Designing a minibinder against a KTSC domain protein

The target is a KTSC domain-containing protein from the bacterial family Phyllobacteriaceae, and the binder is a helical miniprotein of 71 residues.

Target sequence: MPAPLPQRAPRLRGAVPRIRRQPIRSTSIHEVGYDPDTRMLDVKFIGGGLYRYADVPPFLHEALLIAPSPGRFVNERIRGRFGCHRIG

Starting binder sequence: MSLKERAEALLDEIIVAHFELKADPSDENREKLQRLKKEFLRTLTLLADEESAEAAERIHSRFMNFLEENQ

The two are predicted to dock like this:
Amino acid sequence: MPAPLPQRAPRLRGAVPRIRRQPIRSTSIHEVGYDPDTRMLDVKFIGGGLYRYADVPPFLHEALLIAPSPGRFVNERIRGRFGCHRIG
Amino acid sequence: MSLKERAEALLDEIIVAHFELKADPSDENREKLQRLKKEFLRTLTLLADEESAEAAERIHSRFMNFLEENQ
Repeated sequence: MPAPLPQRAPRLRGAVPRIRRQPIRSTSIHEVGYDPDTRMLDVKFIGGGLYRYADVPPFLHEALLIAPSPGRFVNERIRGRFGCHRIG
Repeated sequence: MSLKERAEALLDEIIVAHFELKADPSDENREKLQRLKKEFLRTLTLLADEESAEAAERIHSRFMNFLEENQ
């Protein structure tokens, strides 16, 4: 099952600050970006949108980068636990 | 053992493994440190989910401070 399907998330209004993203080896996630100052985690899904998760602790971003299945990690550890906006 | 106690124990093991690797930079010691770091991050993730996100962040900060001081 593709990990995580985009949640129903409101679109973020106004100008959206950019976060540099890097590719990740995954069947469901194309790129991941993280800003430790604002604790925002961006996840761009393969074939899907770009979502921003708020207040994500730095260690969870580190754990995502080394997860055996990054898509499953987002679904099990991020989705539904952190505020989420669609930004693309 | 609680997830917090396990995370703290893993940090102690990482500190020891760090200095073991510094003293003997072998593939075996490098792999040991890598395994401990992965288990540590996994344990922090579980701790944050199941017991205390605050404790997970605090223990992670101790790890990052250690790395900064002992590059």

The site on the target is mostly helical. Its helices supply P58, F59, L60, E62, A63, I66, F73 and R77, a strand adds R39, and loops add P57, R81 and F82.

All structures and binding effects here are predicted by computation, and none is measured. Each mutant is built on the current lead, the best design so far, and compared with it. We begin from the starting binder, which cannot be placed on the target with any confidence.

Q: Is T45W+H60Y expected to be affinity-enhancing or affinity-reducing?

A: It is expected to be reducing. Binder T45, in the second helix, becomes a bulky tryptophan, and H60, in the third, becomes a larger aromatic residue. Big rings can bury a lot of surface, but only where there is room. Neither version has a reliable placement, so contacts cannot explain the loss.

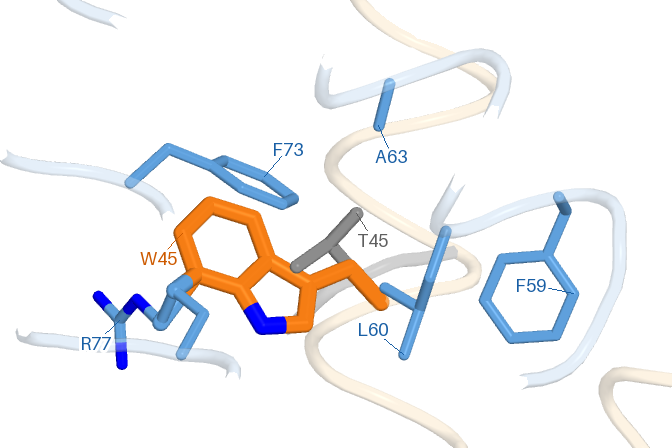
T45W near target F59, L60, A63, F73 and R77, with the old side chain in gray, the new one in orange and target residues in blue. These views use one predicted model apiece and draw its polar contacts as dashes; a bond that most other predictions lack is treated as absent in the text.

Q: Would L44N+L46F strengthen how the binder grips the target?

A: No, it is predicted to weaken the grip. In the binder's second helix, one leucine turns polar and another aromatic. Asparagine suits a helix less well than leucine does, which may contribute, but there is no dependable complex to inspect.

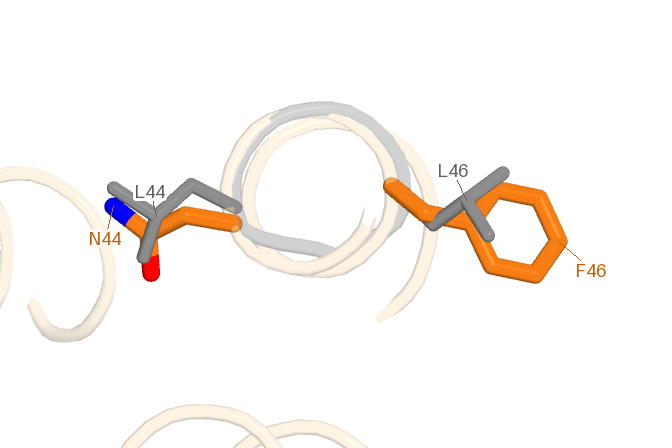
L44N+L46F, with the old binder laid onto the new pose.

Q: Is the A48G+A56V mutant a stronger binder than the current lead?

A: No, it is modelled as weaker. Glycine adds flexibility to the binder's second helix, and valine puts a branched side chain into the third. Both favor helices less than alanine, a possible cause, though the binding geometry remains uncertain.

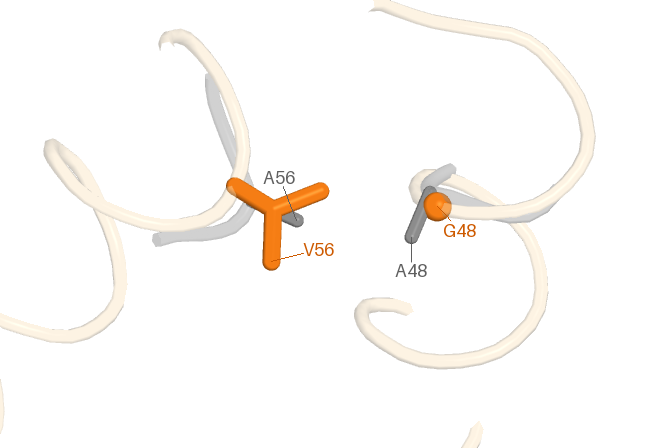
A48G+A56V, with the old binder superimposed on the new pose.

Q: What happens to binding if we introduce D49L+E57Q?

A: Predicted binding decreases. The binder gives up a negative charge in each of its second and third helices, gaining a hydrophobic leucine and a neutral amide. With no trustworthy docking before or after, we cannot say which change matters.

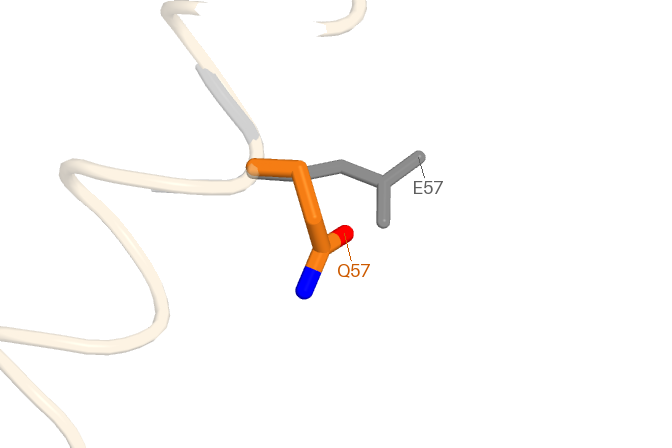
E57Q, with the old binder overlaid on the new pose.

Q: Is A48S+D49E expected to enhance affinity or reduce it?

A: It is expected to reduce it. These neighbors in the binder's second helix change modestly: one gains a hydroxyl, and the other keeps its charge on a longer arm. The complex is still too uncertain to supply a reason.

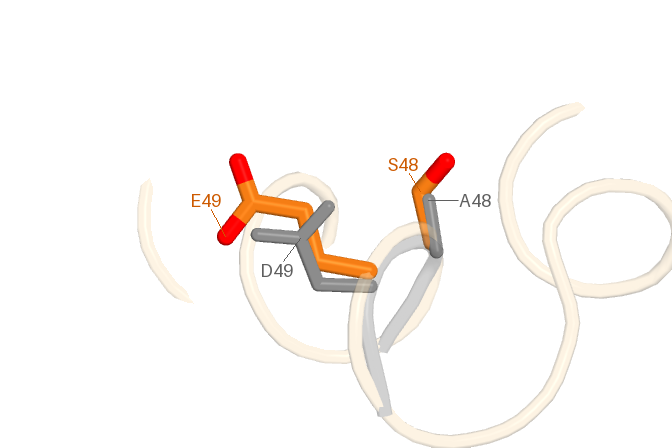
A48S+D49E, with the old binder aligned to the new pose.

Q: Would E28R+R58S tighten the binder's hold on the target?

A: No, computed binding stays roughly where it was. A charge is reversed in the binder's second helix and a positive charge is removed from the third. These are substantial chemical changes, yet the binder still finds no definite place to sit.

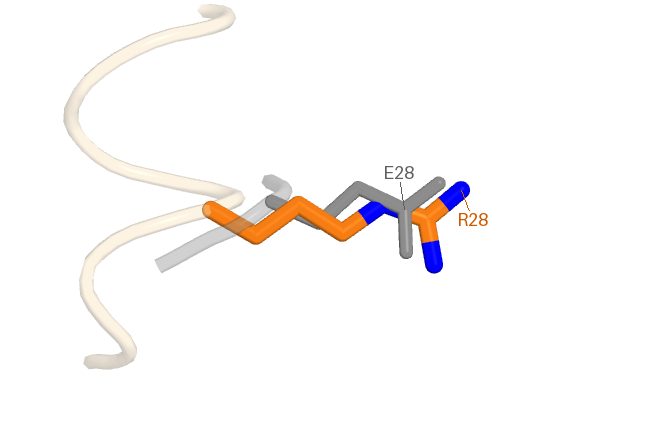
A close view of E28R on the binder.

Q: Does the L44I+D49N mutant bind more strongly than the current lead?

A: No, it is predicted to be weaker. Both substitutions in the second helix roughly preserve size. Isoleucine moves a branch closer to the backbone, and asparagine removes a charge. No reliable contacts are available to account for the drop.

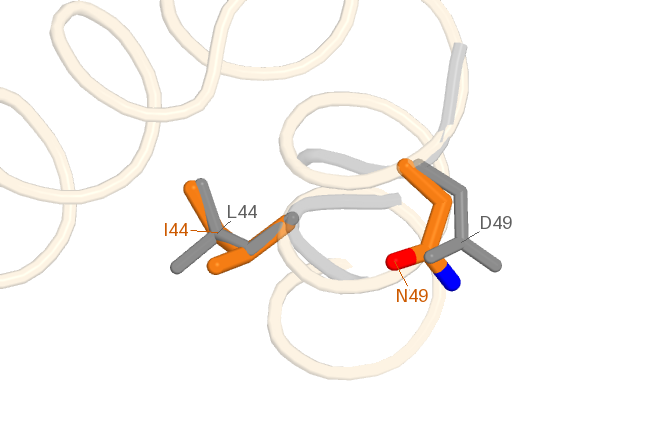
L44I+D49N, with the old binder laid over the new pose.

Q: Suppose we introduce L44M+T45N. What happens to binding?

A: Modelled binding decreases. Binder position 44 stays hydrophobic but grows more flexible, while position 45 trades its methyl and hydroxyl groups for an amide. The placement remains unresolved, and so does the cause.

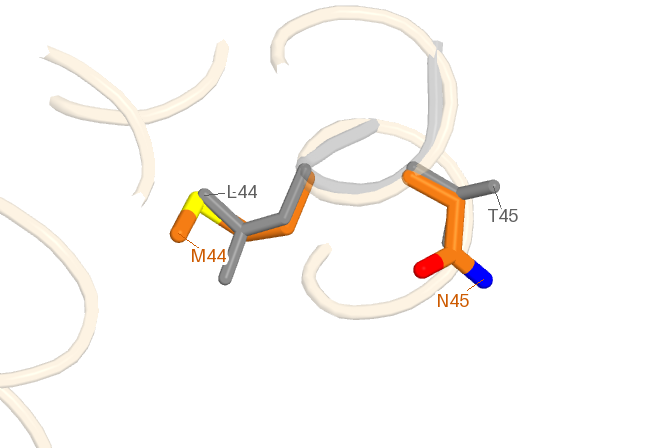
L44M+T45N, with the old binder superimposed on the new pose.

Q: Is L67I+E68A expected to be affinity-enhancing or affinity-reducing?

A: It is expected to be neither. Near the end of the binder's third helix, a leucine becomes its isomer and a glutamate is trimmed to alanine. No well-defined complex emerges, and the starting binder is still the current lead.

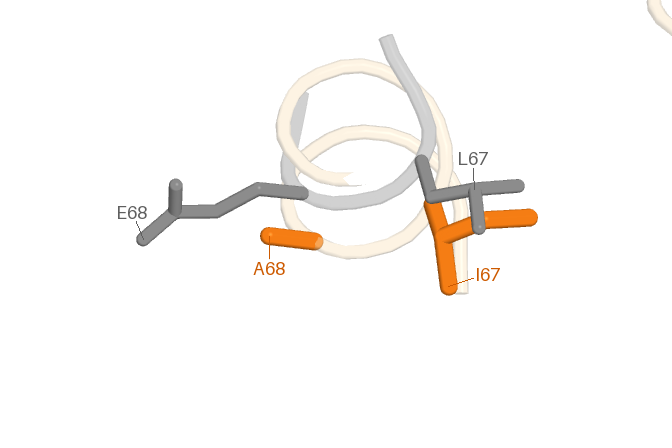
A close view of L67I+E68A on the binder.

Q: Would A53M+M64K strengthen how the binder grips the target?

A: Yes, it is predicted to strengthen binding greatly, and the binder now takes up a well-defined position. Both substitutions lie in its third helix. M53 rests against target F59, and K64 forms a salt bridge with target E62.

Methionine plausibly reaches an aromatic ring that alanine is too short to cover, while lysine offers an acidic residue the opposite charge that methionine lacks. Together they may fix the helix in place, though we cannot divide the credit. Both are carried forward.

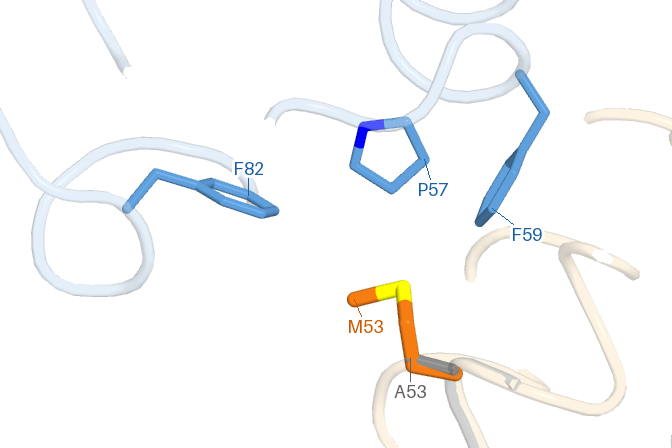
A53M with target P57, F59 and F82.

Q: Is the T45S+D49E mutant a stronger binder than the current lead?

A: No, it is predicted to be far weaker. In the current lead, binder T45 lies against target R77, and binder D49 forms salt bridges with target R77 and R81. The mutant loses its reliable placement altogether. Serine lacks threonine's methyl group, and glutamate carries its charge farther out, so lost packing or altered reach could be responsible. Even conservative substitutions can be costly at an interface, and neither is kept.

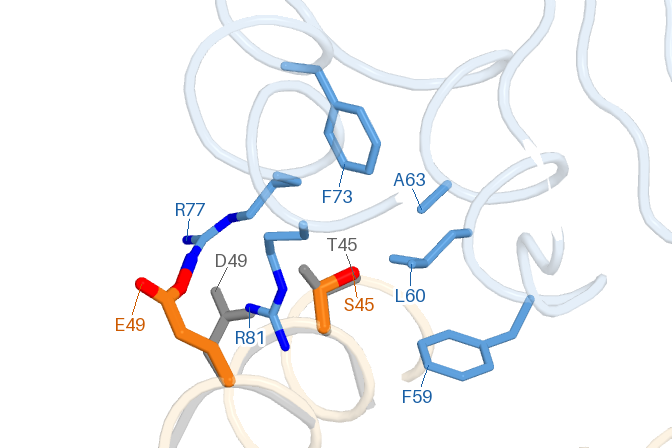
T45S+D49E with target F59, L60, A63, F73, R77 and R81.

Q: What happens to binding if we introduce D49Y?

A: Predicted binding increases. Binder position 49 gives up its salt bridges with target R77 and R81. The tyrosine instead packs against both arginines and target L60, and hydrogen-bonds to the backbone of R77.

Arginine has a hydrocarbon stem and a flat head, both good partners for an aromatic ring. That packing, together with the hydrogen bond, appears to outweigh the lost charge pairing. As the only substitution, D49Y earns the credit, and it joins the current lead.

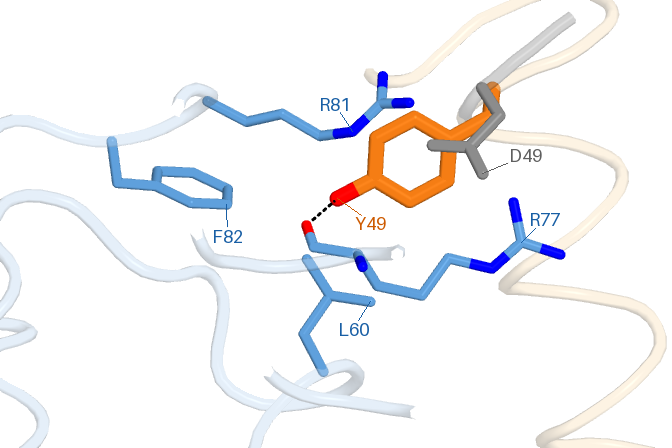
D49Y with target L60, R77, R81 and F82.

Q: Is R42H+T45V expected to enhance affinity or reduce it?

A: It is expected to enhance it. Both positions are in the binder's second helix. T45 touches target L60 and R77, whereas V45 keeps those partners and also meets F59 and F73. Position 42 has no lasting contact with the target as either arginine or histidine. Elsewhere, binder L41 loses its packing against target A63.

Valine has nearly the shape of threonine, with a methyl in place of the hydroxyl, so it probably suits this hydrophobic patch better. That makes T45V the likelier contributor, but no mutant separates it from R42H. Both are carried forward.

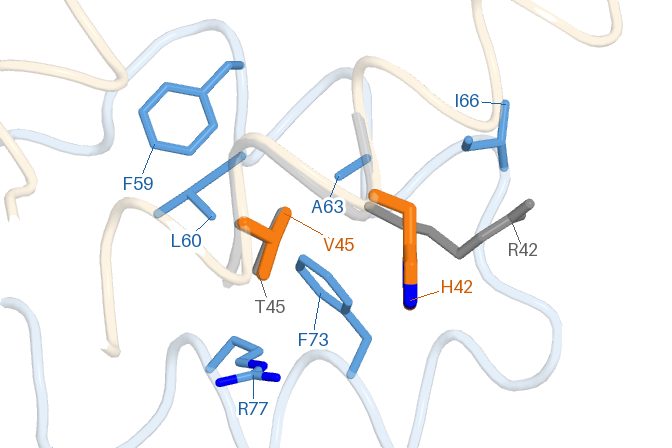
R42H+T45V with target F59, L60, A63, I66, F73 and R77.

Q: Would Y49K give the binder a firmer grip?

A: No, it weakens the predicted grip. The binder's tyrosine packs against target L60, R77 and R81 and bonds to the R77 backbone. Lysine loses all of this and brings a positive charge close to R77. Lost packing and repulsion probably both contribute, and Y49 stays.

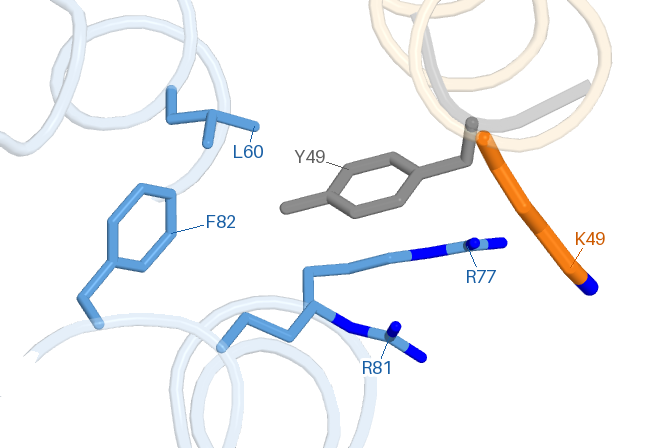
Y49K with target L60, R77, R81 and F82.

Q: Is the V45Y+A56V mutant a stronger binder than the current lead?

A: No, it is modelled as far weaker. In the current lead, binder V45 nestles among target F59, L60, F73 and R77, and binder A56 sits against F59. With both enlarged, the binder no longer docks convincingly. Crowding around F59 is a reasonable inference. It agrees with the earlier losses involving T45W and A56V, although each of those also comes with a second substitution. The current lead is unchanged.

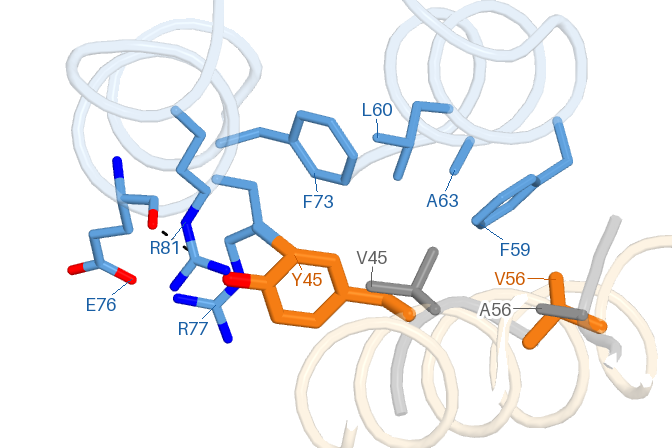
V45Y+A56V with target residues including F59, L60, F73 and R77.

Q: Suppose we introduce K38Y+H60N. What happens to binding?

A: Computed binding decreases sharply. In the current lead, K38 in the second helix leans on target I66. H60 in the third packs against target P58, F59 and E62 and hydrogen-bonds to E62. The mutant has no dependable placement. Asparagine can form hydrogen bonds but lacks histidine's ring, and a rigid tyrosine may fit beside I66 less easily than a flexible lysine. Either substitution could be responsible, and neither is kept.

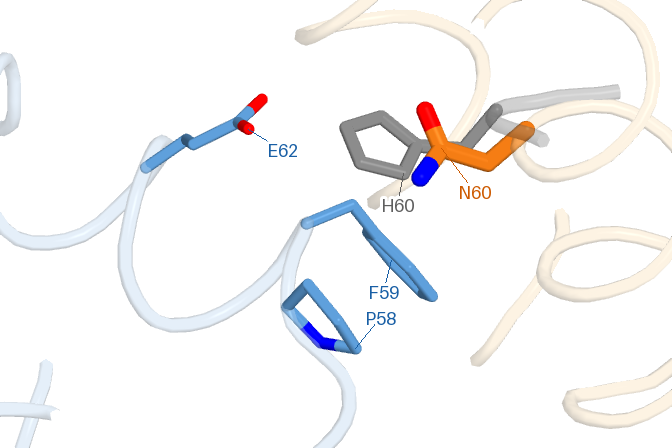
H60N with target P58, F59 and E62.

The best design overall carries R42H+T45V+D49Y+A53M+M64K. It is predicted to bind far better than the starting binder, through a confidently modelled interface.

Final binder sequence: MSLKERAEALLDEIIVAHFELKADPSDENREKLQRLKKEFLHTLVLLAYEESMEAAERIHSRFKNFLEENQ

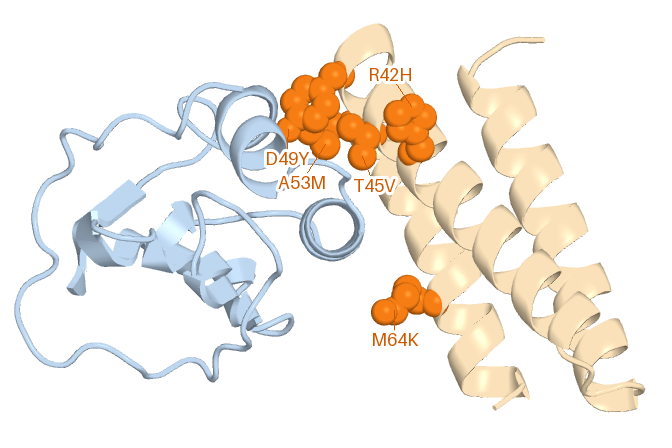
The whole final complex, with the target in pale blue, the binder in pale orange and the side chains that differ from the start as orange spheres.

What, then, does this target want? The predictions favor a pair of helices that surround target F59 with nonpolar side chains, here binder L44, V45, A48, M53 and A56. They point to a compact hydrophobic residue at 45, a long, flexible one at 53, and alanine at 48 and 56, although these preferences come from paired substitutions. The cleanest evidence is at binder position 49, where tyrosine is favored over both aspartate and lysine against target L60, R77 and R81.

Around that center, the favored design pairs opposite charges, binder K64 with target E62 and binder E57 with target R39. Binder H60 supplies both a ring for packing and a hydrogen bond to E62, while binder K38 and L41 cover target I66.

The predictions argue against a positive charge at binder position 49. More tentatively, they also argue against bulky or more polar residues at 45, extra bulk at 56, and replacing the histidine at 60.